# Nanobody mutations at a helical site on 4-carboxymuconolactone decarboxylase

An arginine near the N-terminus marks the site addressed here on 4-carboxymuconolactone decarboxylase from Pseudomonadota. It belongs to a largely helical surface where alanines and a methionine lie among charged side chains, many of them acidic.

Target sequence: MTDTSTDRRAAAMALLERLETGASERVDANLTDFDEDATEVILGFAFSDVVSRPGIDLKTREMLTVAMLASMGTASGQLDFHMRAALNTGVSRQEIVEIVYQVAVYAGVPAAMNAMSSAKKAFAERDG

Starting nanobody (VHH) sequence: EVQLVESGGGLVQPGGSLTLSCAASGFKGPISYMAWYRQAPGKKRELVAGVTYNREAFYMDSVKGRFTISRDNAKNSVYLQMNSLRAEDTAVYYCAALSDGKRGRFKMYWGQGTLVTVSS

The predicted pose of the binder on its target:
């Protein structure tokens, strides 16, 4: 596929810029340094095939992503990124606080406390 | 050499309108994504609006309904129509373009910026 209008990799990069300024260049470089096809294989599926679907808006998708990553507890770097991305798409700090509390109810207090650490980093970075 | 040249900035009263333009040159292929960012003194650069090659547009919440982004793919140009301007819209506005990754990695290119001042 060489047409940028339908290129899954290009569509994923545009979506990354909505999540965080400069993320497209950084993430693409990191993935293609591992393997030249990695961006299309991984983010083509994640962003171009799934997250770009119109049935749920991007803000809501970021709230869900934060909740799921926090509940998993195994991907702290991904949670750090998506805490920032959630704020960038319009999720409020209070909404993130409520999500973390809901994680405590359904995934446990330890997972929620780890998520608080990621949330606090994102809040501090935004305060600048 | 890749160049992005912004124009259209200036001084305007609250409630007024401005149109920003950005012409891109030196790209060897399609520009996958074009966008306007802004940076007020003492603040981080923030995305204002973006548009894909297929003309799918996105806006940050604070400008939604007031600003309209568009692009002319034949001219490699992007435009930002800014209506109902407020004092908090005062910033340097930067044009950005994301290269086509067919030649390796995607890269974001930036213009020099154009100042928009909204003041009584």
């Amino acid at each position: 596929m060489t047409d940028t209008s339908t290129d899954r990799r290009a569509a994923a990069m545009a979506l990354l810029e909505r999540l965080e300024t400069g993320a497209s260049e950084r993430v693409d470089a990191n993935l293609t340094d591992f393997d030249e096809d990695a961006t299309e294989v991984i983010l083509g599926f994640a962003f171009s095939d799934v997250v770009s679907r119109p049935g749920i808006d991007l803000k809501t998708r970021e709230m869900l992503t934060v909740a799921m990553l926090a509940s998993m507890g195994t991907a702290s770097g991904q949670l750090d990124f998506h805490m920032r991305a959630a704020l960038n798409t319009g999720v409020s700090r209070q909404e993130i606080v409520e999500i973390v509390y809901q994680v405590a109810v359904y995934a446990g207090v330890p997972a929620a406390m780890n998520a608080m650490s990621s949330a606090k980093k994102a809040f501090a970075e935004r305060d600048g | 050499e890749v160049q992005l040249v912004e124009s259209g900035g200036g001084l305007v009263q609250p409630g007024g309108s401005l149109t920003l333009s950005c012409a891109a040159s030196g790209f060897k292929g399609p520009i996958s994504y074009m966008a306007w960012y802004r940076q007020a003194p003492g603040k981080k650069r923030e995305l204002v609006a973006g548009v894909t090659y297929n003309r799918e547009a996105f806006y940050m919440d604070s400008v939604k309904g007031r600003f309209t982004i568009s692009r002319d793919n034949a001219k490699n140009s992007v435009y930002l129509q800014m209506n109902s301007l407020r004092a908090e819209d005062t910033a340097v506005y930067y044009c950005a373009a994301l290269s086509d990754g067919k030649r390796g990695r995607f890269k974001m290119y930036w213009g020099q910026g154009t100042l928009v001042t909204v003041s009584s």

All structures and changes in binding described here are computed predictions, not measurements. Residues are numbered sequentially along each chain, not by an antibody scheme. Every mutation is in the binder, and each variant is built from and compared with the incumbent, the best design up to that point.

## 1. F106->Q

F106 in CDR3 rests against target R9, A10, M13 and D28, and forms a backbone hydrogen bond to D28. Predicted binding after F106->Q is far weaker, and the starting design remains the incumbent. The variant cannot be placed reliably on the target. A flexible, polar amide is probably a poor substitute for a ring that covers alanine and methionine.

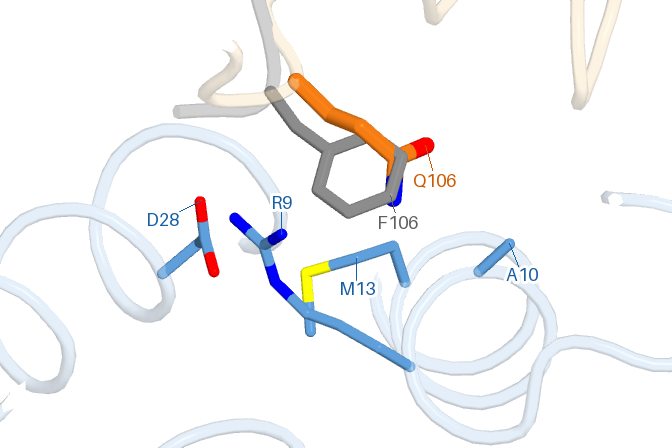
F106->Q overlaid on the earlier pose, with the old side chain in gray, the new one in orange, and target R9, A10, M13 and D28 in blue. Here and below, any dashes link polar atoms that lie close in one sampled model; the text counts only contacts that most of the models share.

## 2. R105->W

R105 in CDR3 lies against target A29 and forms a salt bridge with D33. The modeled effect of R105->W is to weaken binding greatly, so it is dropped. No dependable pose emerges. Tryptophan cannot replace the charge pairing, and its rigid bulk may also fit badly where arginine can bend.

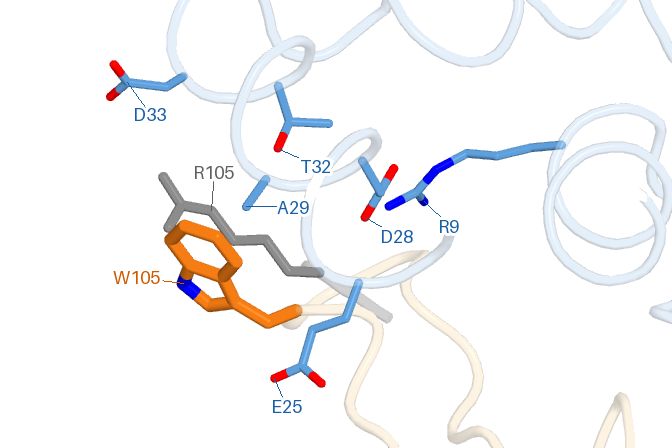
R105->W overlaid on the earlier pose, with target residues including A29, T32 and D33.

## 3. Y53->H

Y53 in CDR2 has no consistent contact with the target. Y53->H is predicted to be about neutral for binding, and the incumbent keeps tyrosine. Histidine finds no lasting partner either, which suggests that exchanging these rings changes little at the interface.

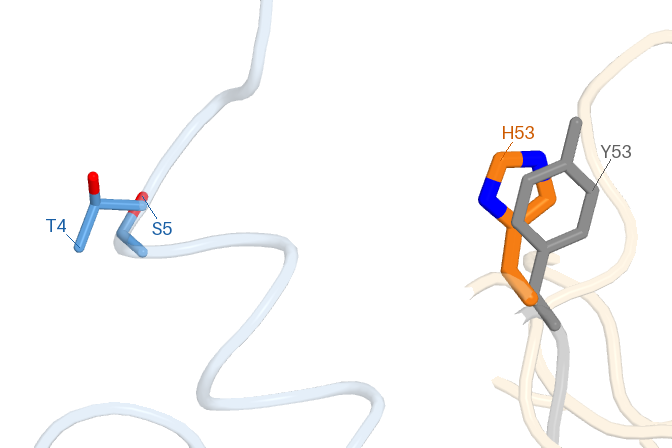
Y53->H, shown with target T4 and S5.

## 4. F58->I

F58 in CDR2 leans on target R18. When F58->I is modeled, the complex is strongly destabilized, and the mutation is discarded. The variant has no well-defined position on the target. A flat ring can lie along an arginine side chain, and branched isoleucine probably cannot reproduce that fit despite being hydrophobic.

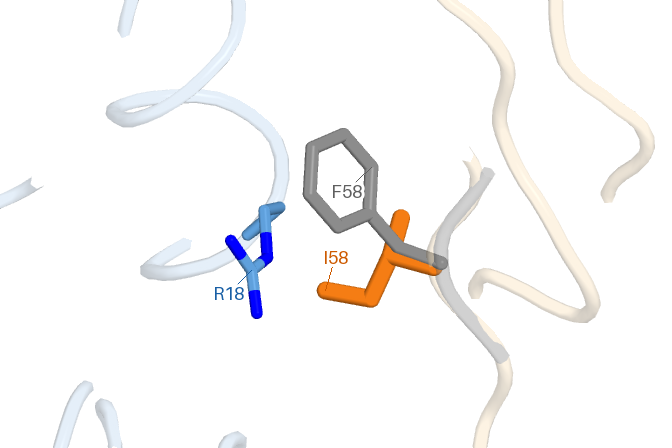
F58->I overlaid on the earlier pose, with target R18.

## 5. G104->S/F106->I

In CDR3, G104 makes a backbone hydrogen bond to target R9, while F106 covers target R9, A10, M13 and D28. G104->S/F106->I leaves the binder's predicted hold about as it was, and the incumbent stands.

S104 has no persistent contact. I106 loses target A10 but retains R9, M13 and D28, including the backbone bond, and binder K107 now touches target E25. An aliphatic residue thus seems tolerable at 106, at least alongside S104, although the mutations could be offsetting each other.

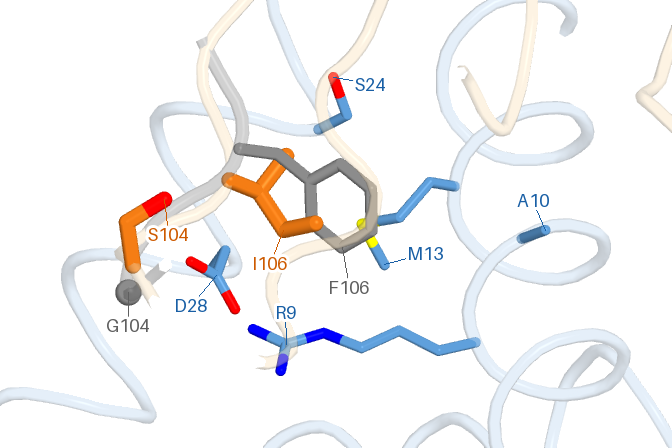
G104->S/F106->I, shown with target R9, A10, M13, S24 and D28.

## 6. Y33->D/G104->S

Y33 in CDR1 sits against target A14 and E17, and binder G104 has its backbone bond to target R9. Binding after Y33->D/G104->S is computed to be much weaker, and neither mutation is kept. There is no reliable pose to inspect. Aspartate is the likelier cause, since it removes a ring and brings negative charge near target E17, while S104 is tolerated in variant 5. Neither mutation is tested alone, however.

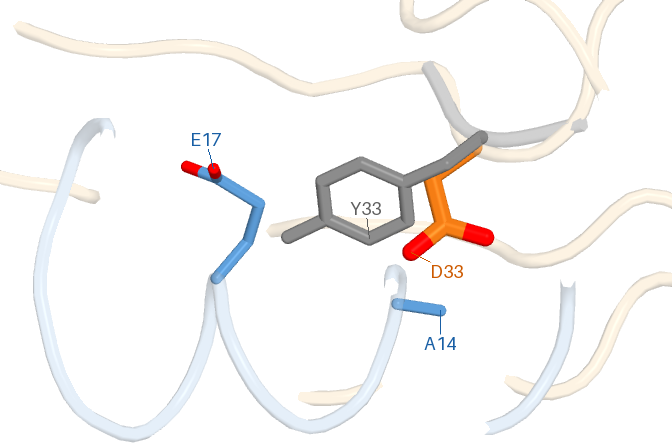
Y33->D overlaid on the earlier pose, with target A14 and E17.

## 7. Y53->E

Binder Y53 still has no steady partner on the target. The predicted effect of Y53->E is to weaken binding sharply, so tyrosine stays. The variant's placement is uncertain, and the contacts do not explain the loss. Since histidine is tolerated here, one possibility is that added negative charge is unwelcome near acidic target residues such as D3.

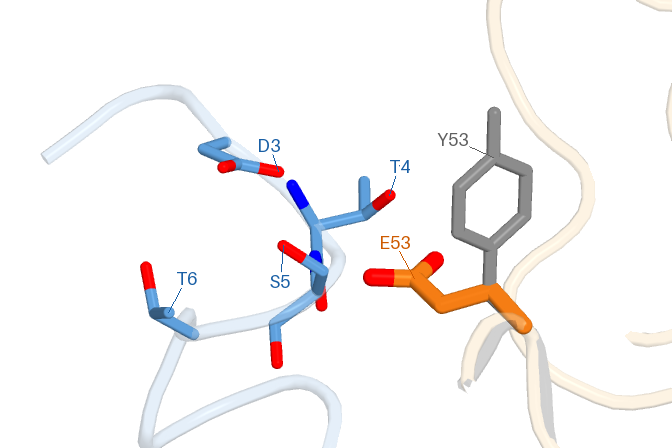
Y53->E overlaid on the earlier pose, with target D3, T4, S5 and T6.

## 8. D100->E/G104->R

In CDR3, D100 makes no consistent contact, and G104 meets target R9 through a backbone hydrogen bond. D100->E/G104->R is predicted to be favorable, and this variant becomes the incumbent.

E100 forms a salt bridge with target R9, plausibly because the extra methylene brings its carboxylate within reach. Binder R104 preserves the backbone bond and adds a hydrogen bond to target S5, though it also puts positive charge close to R9. The gain cannot be assigned to either mutation alone.

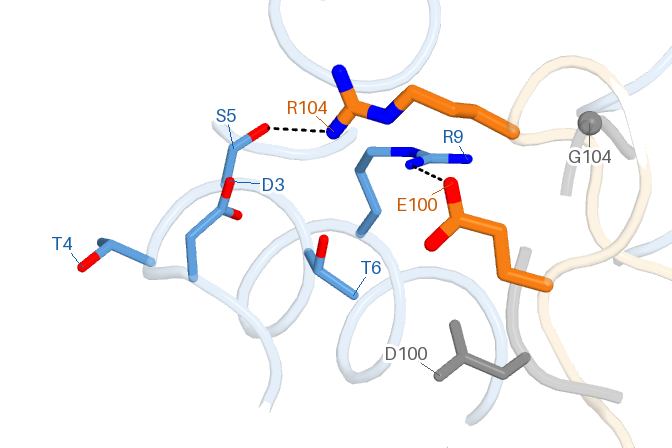
D100->E/G104->R, shown with target D3, T4, S5, T6 and R9.

## 9. L98->Q

L98 in CDR3 nestles against target M13 and S24. When L98->Q is modeled, the complex is destabilized, and leucine is retained. Q98 still touches M13 and hydrogen-bonds to S24, but binder F106 loses its packing against target D28. The new bond apparently does not repay the cost of placing a polar amide beside methionine and disturbing the neighboring fit.

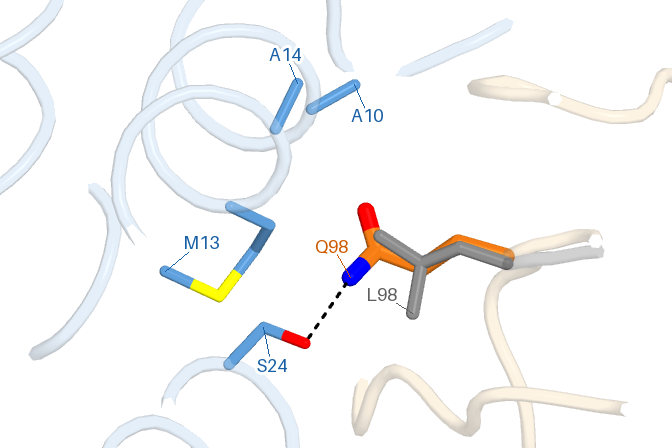
L98->Q, shown with target A10, M13, A14 and S24.

## 10. F58->H

The ring of binder F58 lies against target R18. F58->H leaves the predicted hold tighter than the incumbent's and is carried forward. H58 touches the same arginine, so the contacts alone do not account for the gain. Taken with the isoleucine result, this suggests that the position prefers a flat ring, and that a smaller, more polar one suits the charged neighbor better.

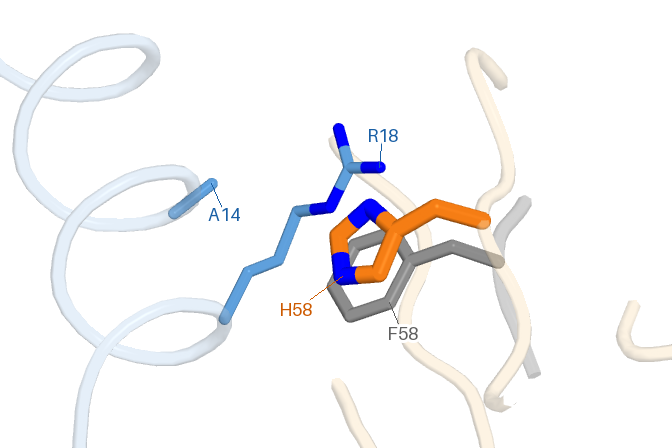
F58->H, shown with target A14 and R18.

## 11. M108->N

M108 in CDR3 lies against target E17 and E25, with a backbone hydrogen bond to E25. Binding after M108->N is expected to be weaker, so methionine stays.

N108 keeps the backbone bond and hydrogen-bonds to E17, but gives up the packing against both glutamates. Elsewhere, binder L98 gains contact with target S24, and binder R105 loses a hydrogen bond to target T32. Methionine's long nonpolar chain probably contributes more along the glutamates than a short amide does by bonding to one.

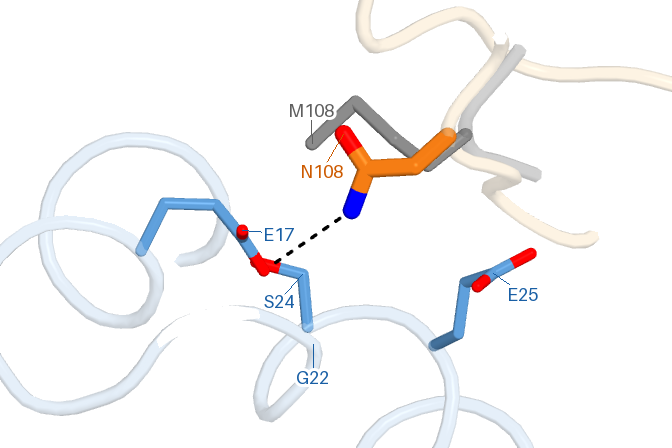
M108->N, shown with target E17, G22, S24 and E25.

## 12. Y33->V/N54->H

Binder Y33 covers target A14 and E17, while N54 in CDR2 only grazes target D7. The computed effect of Y33->V/N54->H is to weaken binding severely, and both mutations are dropped. No trustworthy pose results. Valine may be too short to span the surface that tyrosine covers. That would agree with variant 6, but in each case an accompanying mutation clouds the attribution.

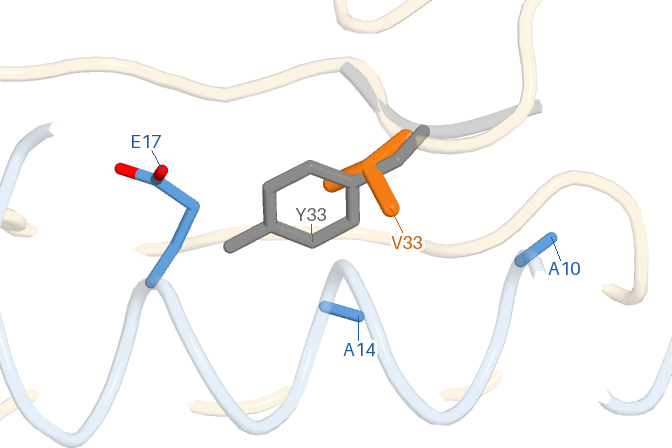
Y33->V overlaid on the earlier pose, with target A10, A14 and E17.

## 13. F106->Q

This mutation recurs in an incumbent carrying H58, E100 and R104, where F106 still contacts target R9, A10, M13 and D28. F106->Q is predicted to be highly unfavorable and is not adopted.

Q106 keeps only the packing against M13 and the backbone bond to D28. The salt bridge between binder E100 and target R9 also disappears. A hydrophobic side chain at 106 may therefore both cover the patch and hold R9 in place for its charged partner.

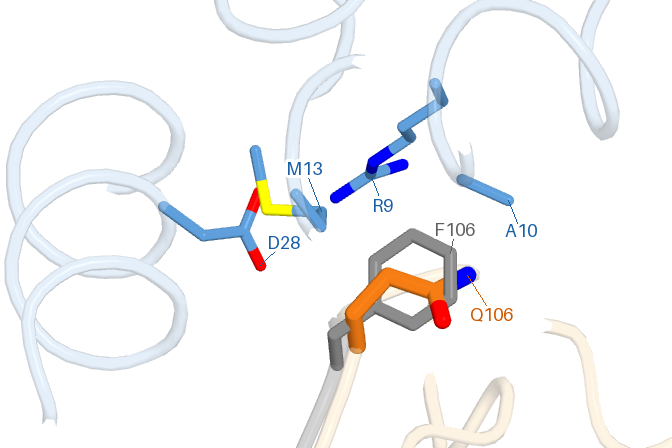
F106->Q, shown with target R9, A10, M13 and D28.

## 14. T52->L

T52 in CDR2 makes only glancing contact with target A14. When T52->L is modeled, the complex is stabilized, and the variant takes over as incumbent. L52 reaches across target A10, A11 and A14. Their small methyl side chains offer a shallow nonpolar patch on the helix, which leucine probably covers better than the shorter, polar threonine.

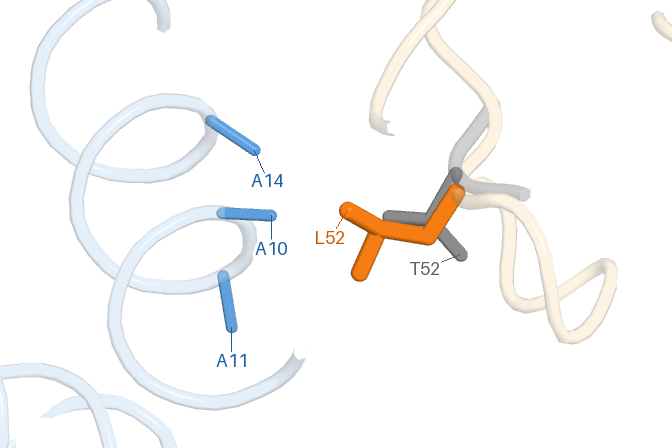
T52->L, shown with target A10, A11 and A14.

## 15. E100->Y

Binder E100 is paired with target R9 in a salt bridge. E100->Y leaves the modeled hold looser than the incumbent's, and glutamate is kept.

Y100 hydrogen-bonds to target D7 instead. Binder L47, L52 and R104 also lose their packing against target E17, A10 and R9, respectively. The result supports a role for the salt bridge, although the bulkier ring may also shift the binder enough to loosen other contacts.

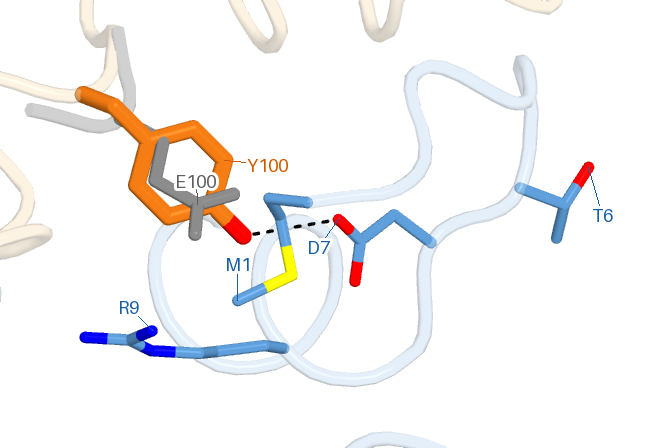
E100->Y, shown with target M1, T6, D7 and R9.

## 16. S32->Y

S32 in CDR1 lightly brushes target T6 and A10. Predicted binding after S32->Y is weaker, and the incumbent is unchanged.

Y32 lies against target T2, T6 and A10, but binder L52 and R104 lose their packing against target A10 and R9, respectively. Binder R105 trades its hydrogen bond to target T32 for simple contact. The large ring seems to gain its surface at the expense of interactions already in place.

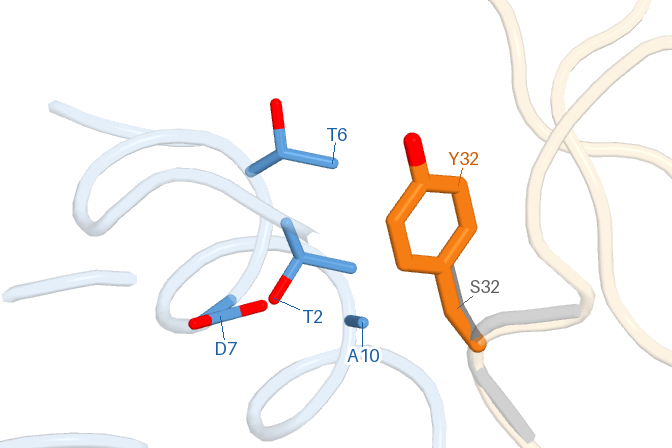
S32->Y, shown with target T2, T6, D7 and A10.

## The final design and what the target favors

The best design overall carries T52->L/F58->H/D100->E/G104->R. It is predicted to bind far better than the starting nanobody, and its interface is modeled with confidence.

Final sequence: EVQLVESGGGLVQPGGSLTLSCAASGFKGPISYMAWYRQAPGKKRELVAGVLYNREAHYMDSVKGRFTISRDNAKNSVYLQMNSLRAEDTAVYYCAALSEGKRRRFKMYWGQGTLVTVSS

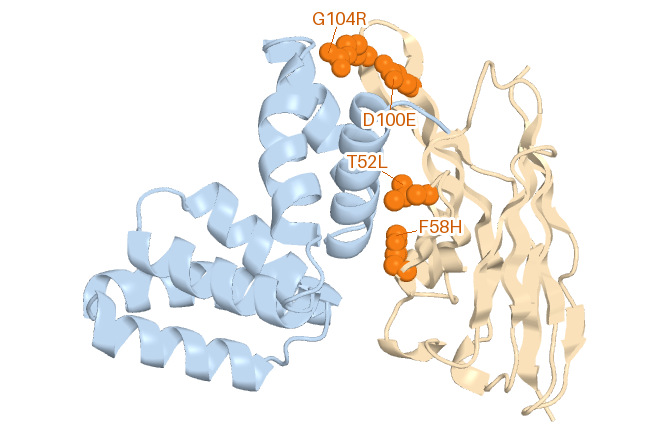
The whole final complex, with the target in pale blue, the binder in pale orange, and side chains that differ from the start as orange spheres.

The predictions favor nonpolar cover over the target's helices. Leucine at binder position 52 spans target A10, A11 and A14, leucine at 98 meets target M13, and methionine at 108 lies along target E17 and E25. Position 106 calls for a hydrophobic side chain, with phenylalanine retained and isoleucine tolerated in a paired variant. Flat rings are preferred at 58, where histidine meets target R18, and probably at 33, where tyrosine covers target A14. Framework Y37, R45 and L47 also contact the target around E17, R18 and T21, but their preferences are untested.

Around this packing, the models favor charged side chains that reach a partner: binder E100 to target R9, and binder R105 to target D33. Binder R104 pairs with target D37 in the final complex, though its separate contribution is unknown.

The predictions argue against polar amides at binder positions 98, 106 and 108, isoleucine at 58, glutamate at 53, and large aromatic residues at 32, 100 and 105. On this surface, a new hydrogen bond or added contact is not expected to help when it displaces existing packing or a salt bridge.